# Nanobody substitutions against a fungal glutathione S-transferase kappa

The target is glutathione S-transferase kappa from Sordariomycetes.

Target sequence: MPPPKINLFFDIVSPFAYEAFHIIKHNVTFEGVELTLTPMFLGGLLKACGNSPPVFIKNKAKWITVERLRWARLFDIPMHDELVANFPPNTMHTMRALALIPQQDQEQLSRVVERLFHEFFVNRKAIETQEVFGPILREVLAGETAESVIQQADTEGKTALKINTDKAFETGAFGTPWFVCTTSDGKTDSFWGVDHLGQVADFLSLERVVPSRAWRAIM

Starting nanobody, numbered sequentially along the chain: QVQLVESGGGLVQPGGSLRLSCAASGFTLSKAYLTWVRQAPGKGPEWIADIYEKGKIYRDDSTKGRFTISRDNAKNTLYLQMTSLKPEDTALYYCTAFLLNPSTGVPVSVYRGPGTQVTVSS

Predicted starting complex, target first:
Amino acid sequence: MPPPKINLFFDIVSPFAYEAFHIIKHNVTFEGVELTLTPMFLGGLLKACGNSPPVFIKNKAKWITVERLRWARLFDIPMHDELVANFPPNTMHTMRALALIPQQDQEQLSRVVERLFHEFFVNRKAIETQEVFGPILREVLAGETAESVIQQADTEGKTALKINTDKAFETGAFGTPWFVCTTSDGKTDSFWGVDHLGQVADFLSLERVVPSRAWRAIM
Amino acid sequence: QVQLVESGGGLVQPGGSLRLSCAASGFTLSKAYLTWVRQAPGKGPEWIADIYEKGKIYRDDSTKGRFTISRDNAKNTLYLQMTSLKPEDTALYYCTAFLLNPSTGVPVSVYRGPGTQVTVSS
Repeated sequence: MPPPKINLFFDIVSPFAYEAFHIIKHNVTFEGVELTLTPMFLGGLLKACGNSPPVFIKNKAKWITVERLRWARLFDIPMHDELVANFPPNTMHTMRALALIPQQDQEQLSRVVERLFHEFFVNRKAIETQEVFGPILREVLAGETAESVIQQADTEGKTALKINTDKAFETGAFGTPWFVCTTSDGKTDSFWGVDHLGQVADFLSLERVVPSRAWRAIM
Repeated sequence: QVQLVESGGGLVQPGGSLRLSCAASGFTLSKAYLTWVRQAPGKGPEWIADIYEKGKIYRDDSTKGRFTISRDNAKNTLYLQMTSLKPEDTALYYCTAFLLNPSTGVPVSVYRGPGTQVTVSS
């Protein structure tokens, strides 16, 4: 039997995508899951859906600054109390570079993504700039691969990111984090949001292990 | 064994036409997403057009109406038909191919040809 699978469609801009990534990578509930990371561009997805960016909806931007901390603290996820001053930055170029990391190199992609999330949400770095994401790519990827990814981001990366974003939309996505989940016996279903990871665990027949200080009513 | 080889470049006068070819081997071109990109001396690379596995086309607005992307699946060849050429079209033109995971529909690998030079000059 193949392991249960989660395909996480994400944009680095999303604190909830960071939290979902961190929970899936570190919570024992998901230890047996094959995680696939699929970079997509949230701005493009919202346009395809006829949706507005959450930060431009009155009151929702303020709610996001509060809610992401609640989830981070509940699961002991490192996260700075404040977002970057220019939140949300335009992550298109960075996401184009991520989309060029071959899907078969999920370990390398996962390490780059982990570093970018950490620098963005813990250290408040401008991950949308080559000054920040370039060194991370060079550290994780083989040298020629890193330079190729950086140089091709706005050409081949544009195409790759569009393919991934279109695929997210095709599966029904309207935001991120978006999870396309496959059971060991091949059943597929989709979920949205860090607050649905319990339903993901149930769908994949995983035994949920919540943080020791978690409030019982949300279990 | 995946190869992309461009041809059809050369010197052409302003207002002229060229048809570039990108011959693919080692994979079935109709099952890939395909792109033309160009790079002028001293400039960054510039995306021109995509053709998706089901034939849907996306084009850059600046060359729209002058450049047409197409493919011939029987010959496993991608084309870029260029008309009304201008000196600013002078560049190295190359094709890329994205091979997709058949289960997920997302790219697993990308390949790039060495390019063919187009020079538009009187």

Every structure and binding outcome here comes from computational prediction rather than measurement.

## F98→L

In the binder's CDR3 loop, F98 rests against target residues E156, T159, A160 and I163. Replacing it with leucine brings a predicted gain in complex formation, and this variant becomes the parent sequence.

L98 keeps only T159 and A160, but the binder's P107 now reaches target A160, and its V110 reaches E156. The smaller side chain may let its neighbors settle closer to the target helix.

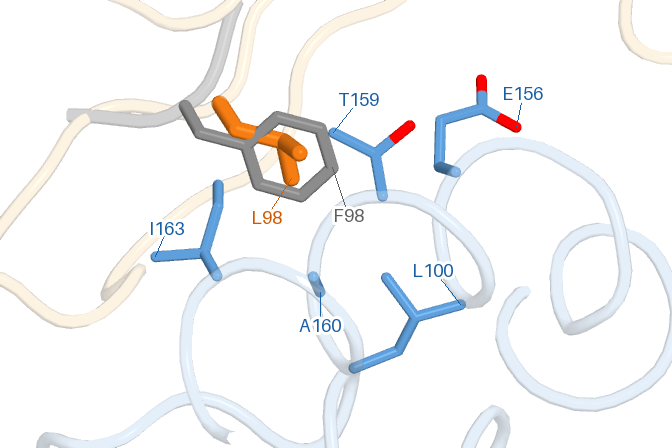
F98→L beside target L100, E156, T159, A160 and I163, with the old side chain gray, the new one orange and target residues blue. Here and below, any dashes link polar atoms that lie close in one sampled model; the text counts only contacts that most of the models share.

## T35→H/L98→F

T35 in CDR1 hydrogen-bonds to target T159, while L98 touches T159 and A160. The binder takes histidine at 35 and regains phenylalanine at 98, and its predicted affinity falls sharply.

No reliable bound arrangement emerges. Two larger side chains may crowd T159, though their effects cannot be separated here.

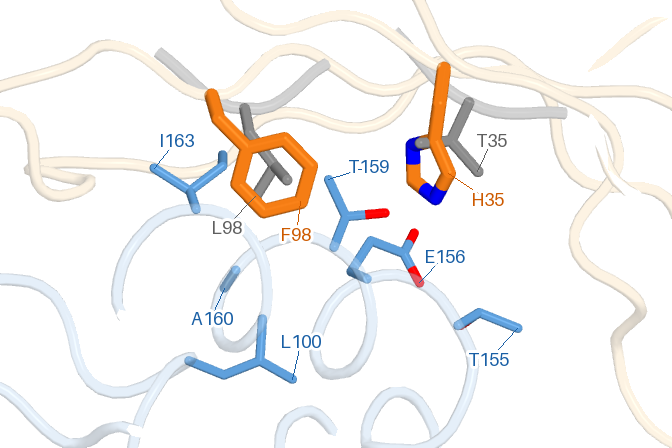
T35→H/L98→F with target L100, T155, E156, T159, A160 and I163.

## E53→D

E53 in CDR2 has no consistent contact with the target. Predicted binding with E53→D holds about level, and the parent sequence keeps glutamate.

Aspartate finds no steady partner either. Shortening an uninvolved side chain while preserving its charge probably changes little.

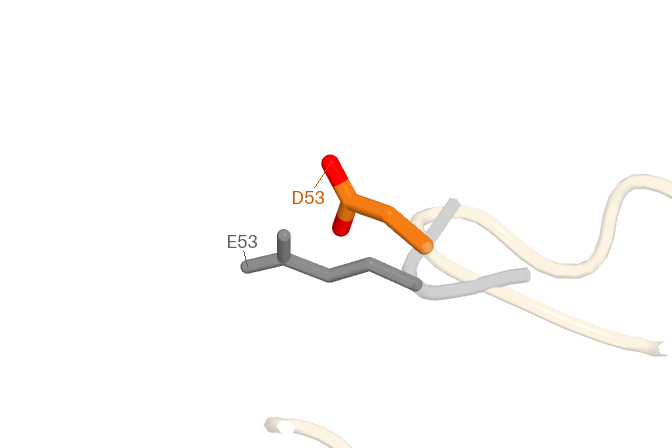
E53→D, with no target residue near enough to show.

## T35→E

This substitution changes T35 alone, putting glutamate in place of the binder's hydrogen-bond partner for target T159. The computed consequence is a large loss in complex formation.

The variant has no convincing docked position. Glutamate and histidine are both larger than threonine, so the site may need a compact polar group.

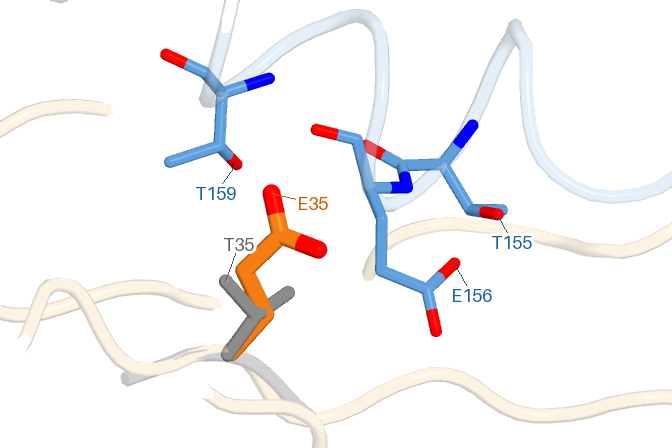
T35→E overlaid on the parent's pose, near target T155, E156 and T159.

## Y52→K/T96→Q

Y52 in CDR2 grazes target T159, K162, I163 and D166, and T96 in CDR3 leans on E156. With lysine and glutamine in their places, the binder's expected affinity drops steeply.

The complex is too uncertain to show new contacts. Lysine might repel target K162, or glutamine might be too long to fit beside E156.

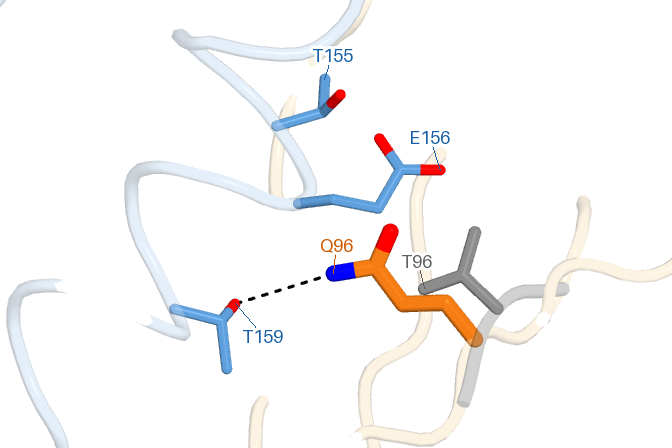
T96→Q with target T155, E156 and T159.

## V110→A

V110 in CDR3 lies against target E156. Modelled binding with V110→A worsens greatly.

The binder can no longer be placed with confidence. Alanine lacks valine's two methyl groups, which probably fill space along the nonpolar stem of E156. Even a charged residue can offer a packing surface.

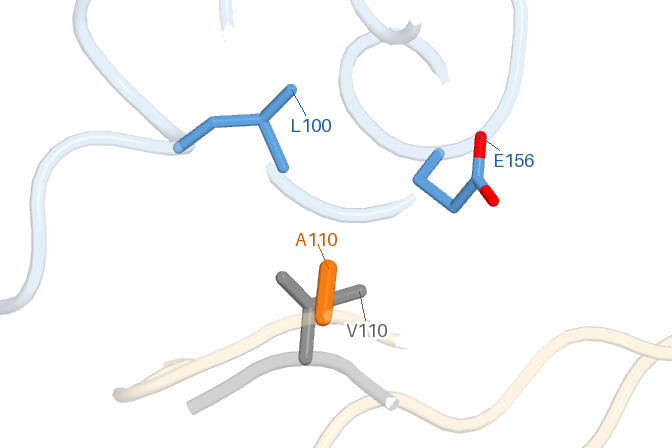
V110→A beside target L100 and E156.

## Y33→M

Y33 in CDR1 contacts target I163. Exchanging it for methionine yields a gain in predicted complex formation, and Y33→M joins F98→L in the parent sequence.

M33 retains I163 and adds T159. Its flexible, nonpolar chain plausibly follows the helix surface better than a rigid ring does.

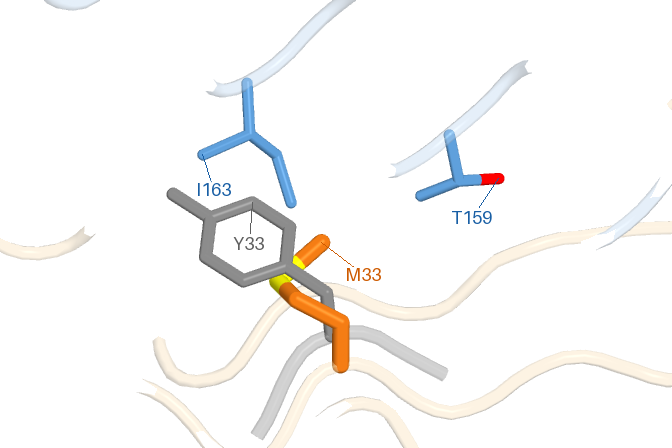
Y33→M beside target T159 and I163.

## T104→E/V110→L

In CDR3, T104 makes a backbone hydrogen bond with target K167, and V110 now touches target L100 as well as E156. The binder receives glutamate at 104 and leucine at 110, and its computed affinity falls a long way.

No dependable complex appears, despite the potential attraction between glutamate and K167. Together with the alanine variant, this suggests that valine is the size that fits at 110, but T104→E could also be responsible.

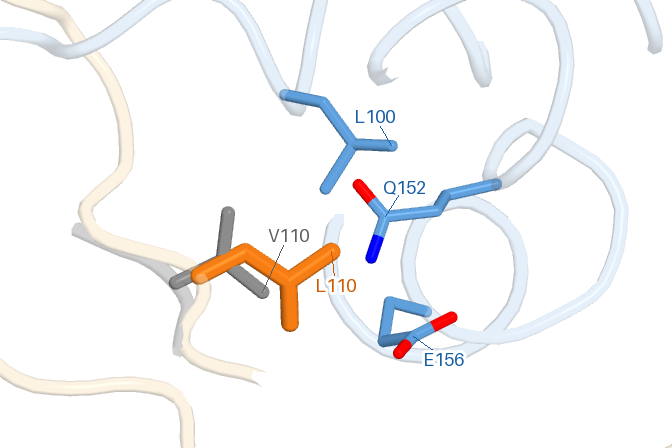
V110→L overlaid on the parent's pose, near target L100, Q152 and E156.

## D50→Y

D50 in CDR2 both presses against target T159 and hydrogen-bonds to it. Predicted binding with D50→Y is far weaker.

The binder has no well-defined position on the target. Trading a short carboxylate for a bulky ring probably breaks the hydrogen bond and overfills the space around T159.

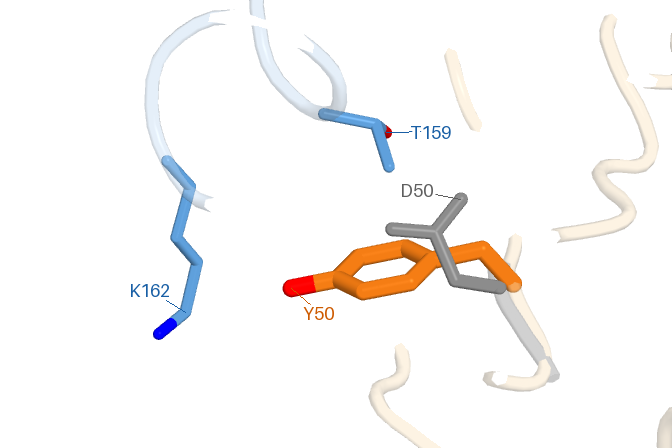
D50→Y overlaid on the parent's pose, near target T159 and K162.

## L98→F

The binder's L98 touches target T159 and A160, and here it reverts to phenylalanine with M33 present. The result for complex formation is a large predicted loss.

No trustworthy pose emerges, although the starting design carries this same ring. Its cost may therefore depend on neighbors such as position 33. Leucine is favored in both settings.

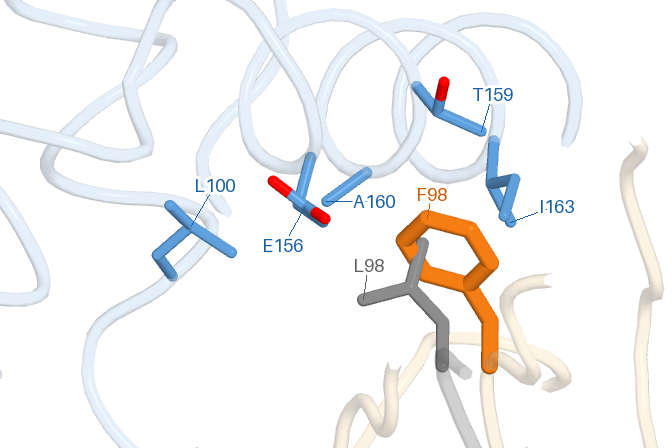
L98→F with target L100, E156, T159, A160 and I163.

## T96→N/G105→E

In CDR3, T96 sits against target E156, while G105 only brushes I163 and K167. Once they become asparagine and glutamate, the binder's modelled affinity falls sharply.

N96 still touches E156. E105 forms a salt bridge with target K167 but also approaches the negatively charged E170. Repulsion, lost glycine flexibility or a poorer fit at 96 could each outweigh the new ion pair.

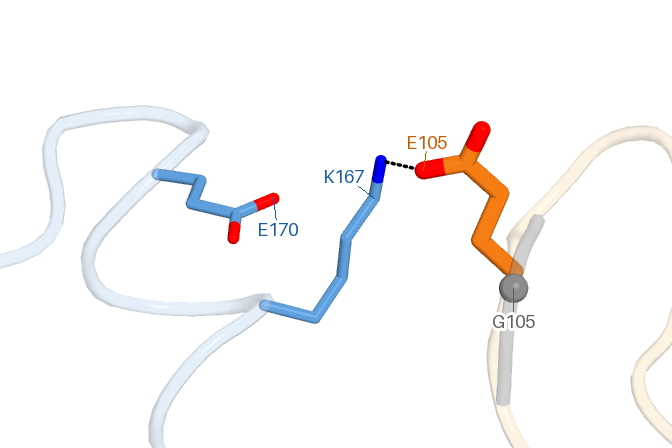
G105→E with target K167 and E170.

## S109→V

S109 in CDR3 makes no lasting contact with the target. With S109→V, binding is predicted to worsen substantially.

Valine makes none either, and the binder's neighboring V108 loses its contact with target Q103. The contacts hardly explain so large an effect, though a branched, nonpolar residue might alter the loop's shape.

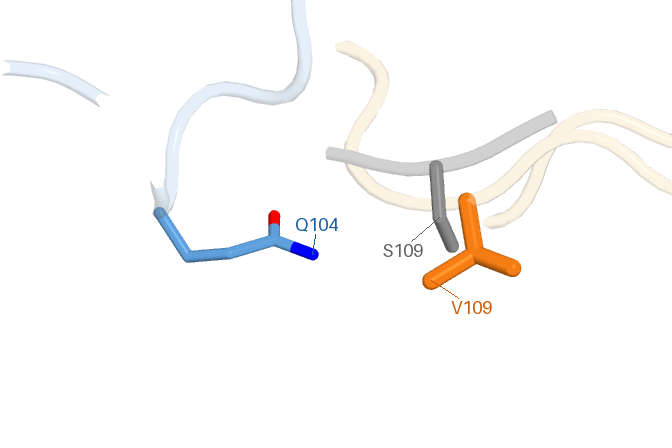
S109→V near target Q104.

## V106→H

V106 in CDR3 rests on target K167. Putting histidine there means a large loss in computed complex formation.

H106 gives up K167 and only skims target Q103 and N164. A flat, polar ring seems less suited than an aliphatic group to lying along lysine's hydrocarbon chain.

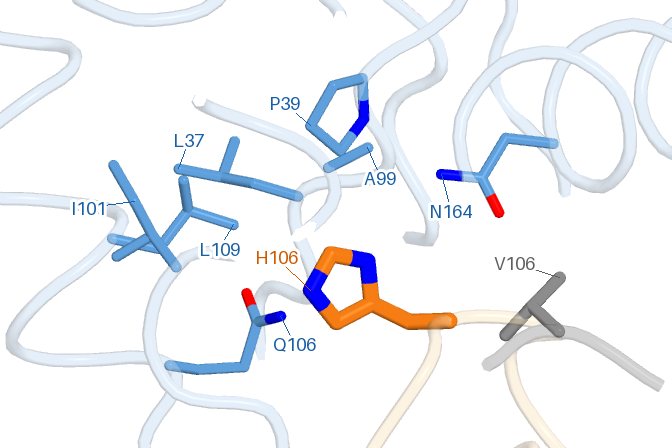
V106→H with target residues including L37, P39, I101 and N164.

## Y58→D/V106→L

Y58 in CDR2 lies against target K162, and V106 against K167. The binder takes aspartate at 58 and leucine at 106, and its predicted affinity rises. Both substitutions enter the parent sequence.

L106 keeps K167 and extends to target N164. D58 has only a glancing contact with K162, and the binder's K56 now sits near that lysine, pairing like charges. Leucine's reach may improve packing, and aspartate may offset the nearby positive charge, but neither substitution is tested alone.

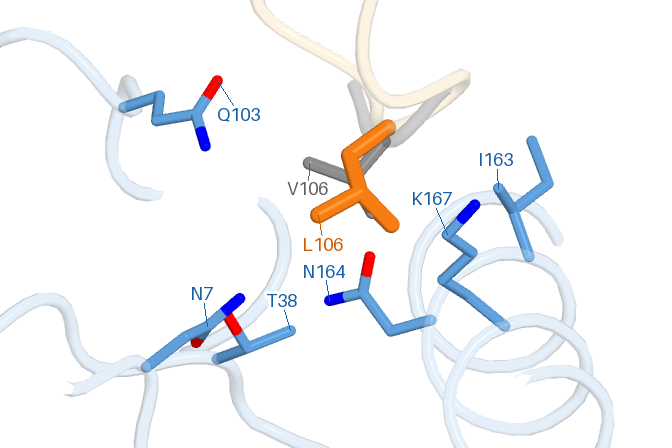
V106→L with target N7, T38, Q103, I163, N164 and K167.

## L98→Y

The binder's L98 still contacts target T159 and A160. Expected binding with L98→Y worsens greatly, so leucine stays.

Y98 touches E156, T159, A160 and I163. Elsewhere, binder L106 gains target F9 and T38, and binder V108 forms a backbone-to-backbone hydrogen bond with Q103. However, the binder's M33 loses T159, and its framework residues V37 and W47 lose T155. As with phenylalanine, the ring may keep the binder from seating closely on the helix, a cost the new contacts apparently do not repay.

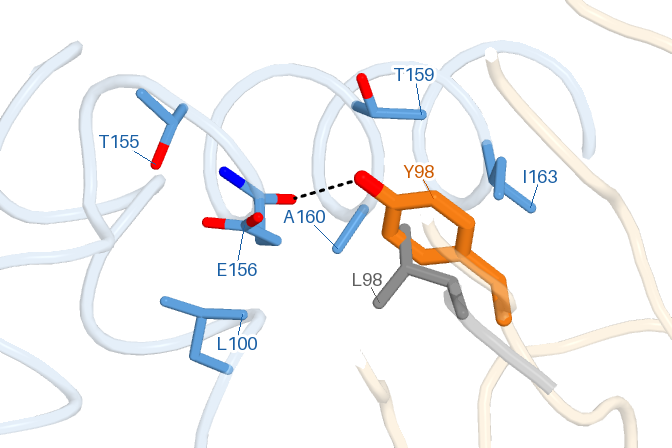
L98→Y with target L100, T155, E156, T159, A160 and I163.

## The final design: Y33→M/Y58→D/F98→L/V106→L

The best design carries these four substitutions. It is predicted to bind far better than the starting nanobody, with a confidently modelled interface.

Final sequence: QVQLVESGGGLVQPGGSLRLSCAASGFTLSKAMLTWVRQAPGKGPEWIADIYEKGKIDRDDSTKGRFTISRDNAKNTLYLQMTSLKPEDTALYYCTALLLNPSTGLPVSVYRGPGTQVTVSS

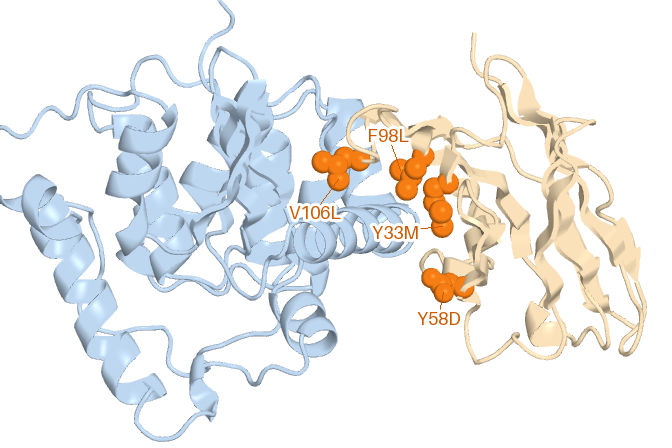
The whole final complex, with the target pale blue, the binder pale orange and side chains that differ from the start as orange spheres.

## What this target wants from a binder

The predictions favor a close fit along the target's largely helical stretch from T155 to K167. At its center, target T159 takes hydrogen bonds from short polar side chains: binder D50 and, in the starting design, T35. Around them, nonaromatic hydrophobic residues do best, with methionine at 33 and leucine at 98 joining P107 to cover target T159, A160 and I163.

At one end, the binder's V37, P45 and W47 enclose target T155, and its R112 forms a salt bridge with E156, though none of these is varied. The compact, branched T96 and V110 also meet target E156 and appear worth keeping. At the other end, target K167 favors an aliphatic residue at binder position 106, alongside the backbone hydrogen bond with T104. Leucine at 106 and aspartate at 58 are supported only as a pair.

The predictions argue against aromatic rings at 98, a bulky ring at 50, larger polar residues at 35, histidine at 106 and shrinking V110. They also favor keeping S109, even though it has no steady target contact. An added salt bridge or extra contacts do not by themselves improve predicted binding, so each substitution is best judged by how the whole interface fits.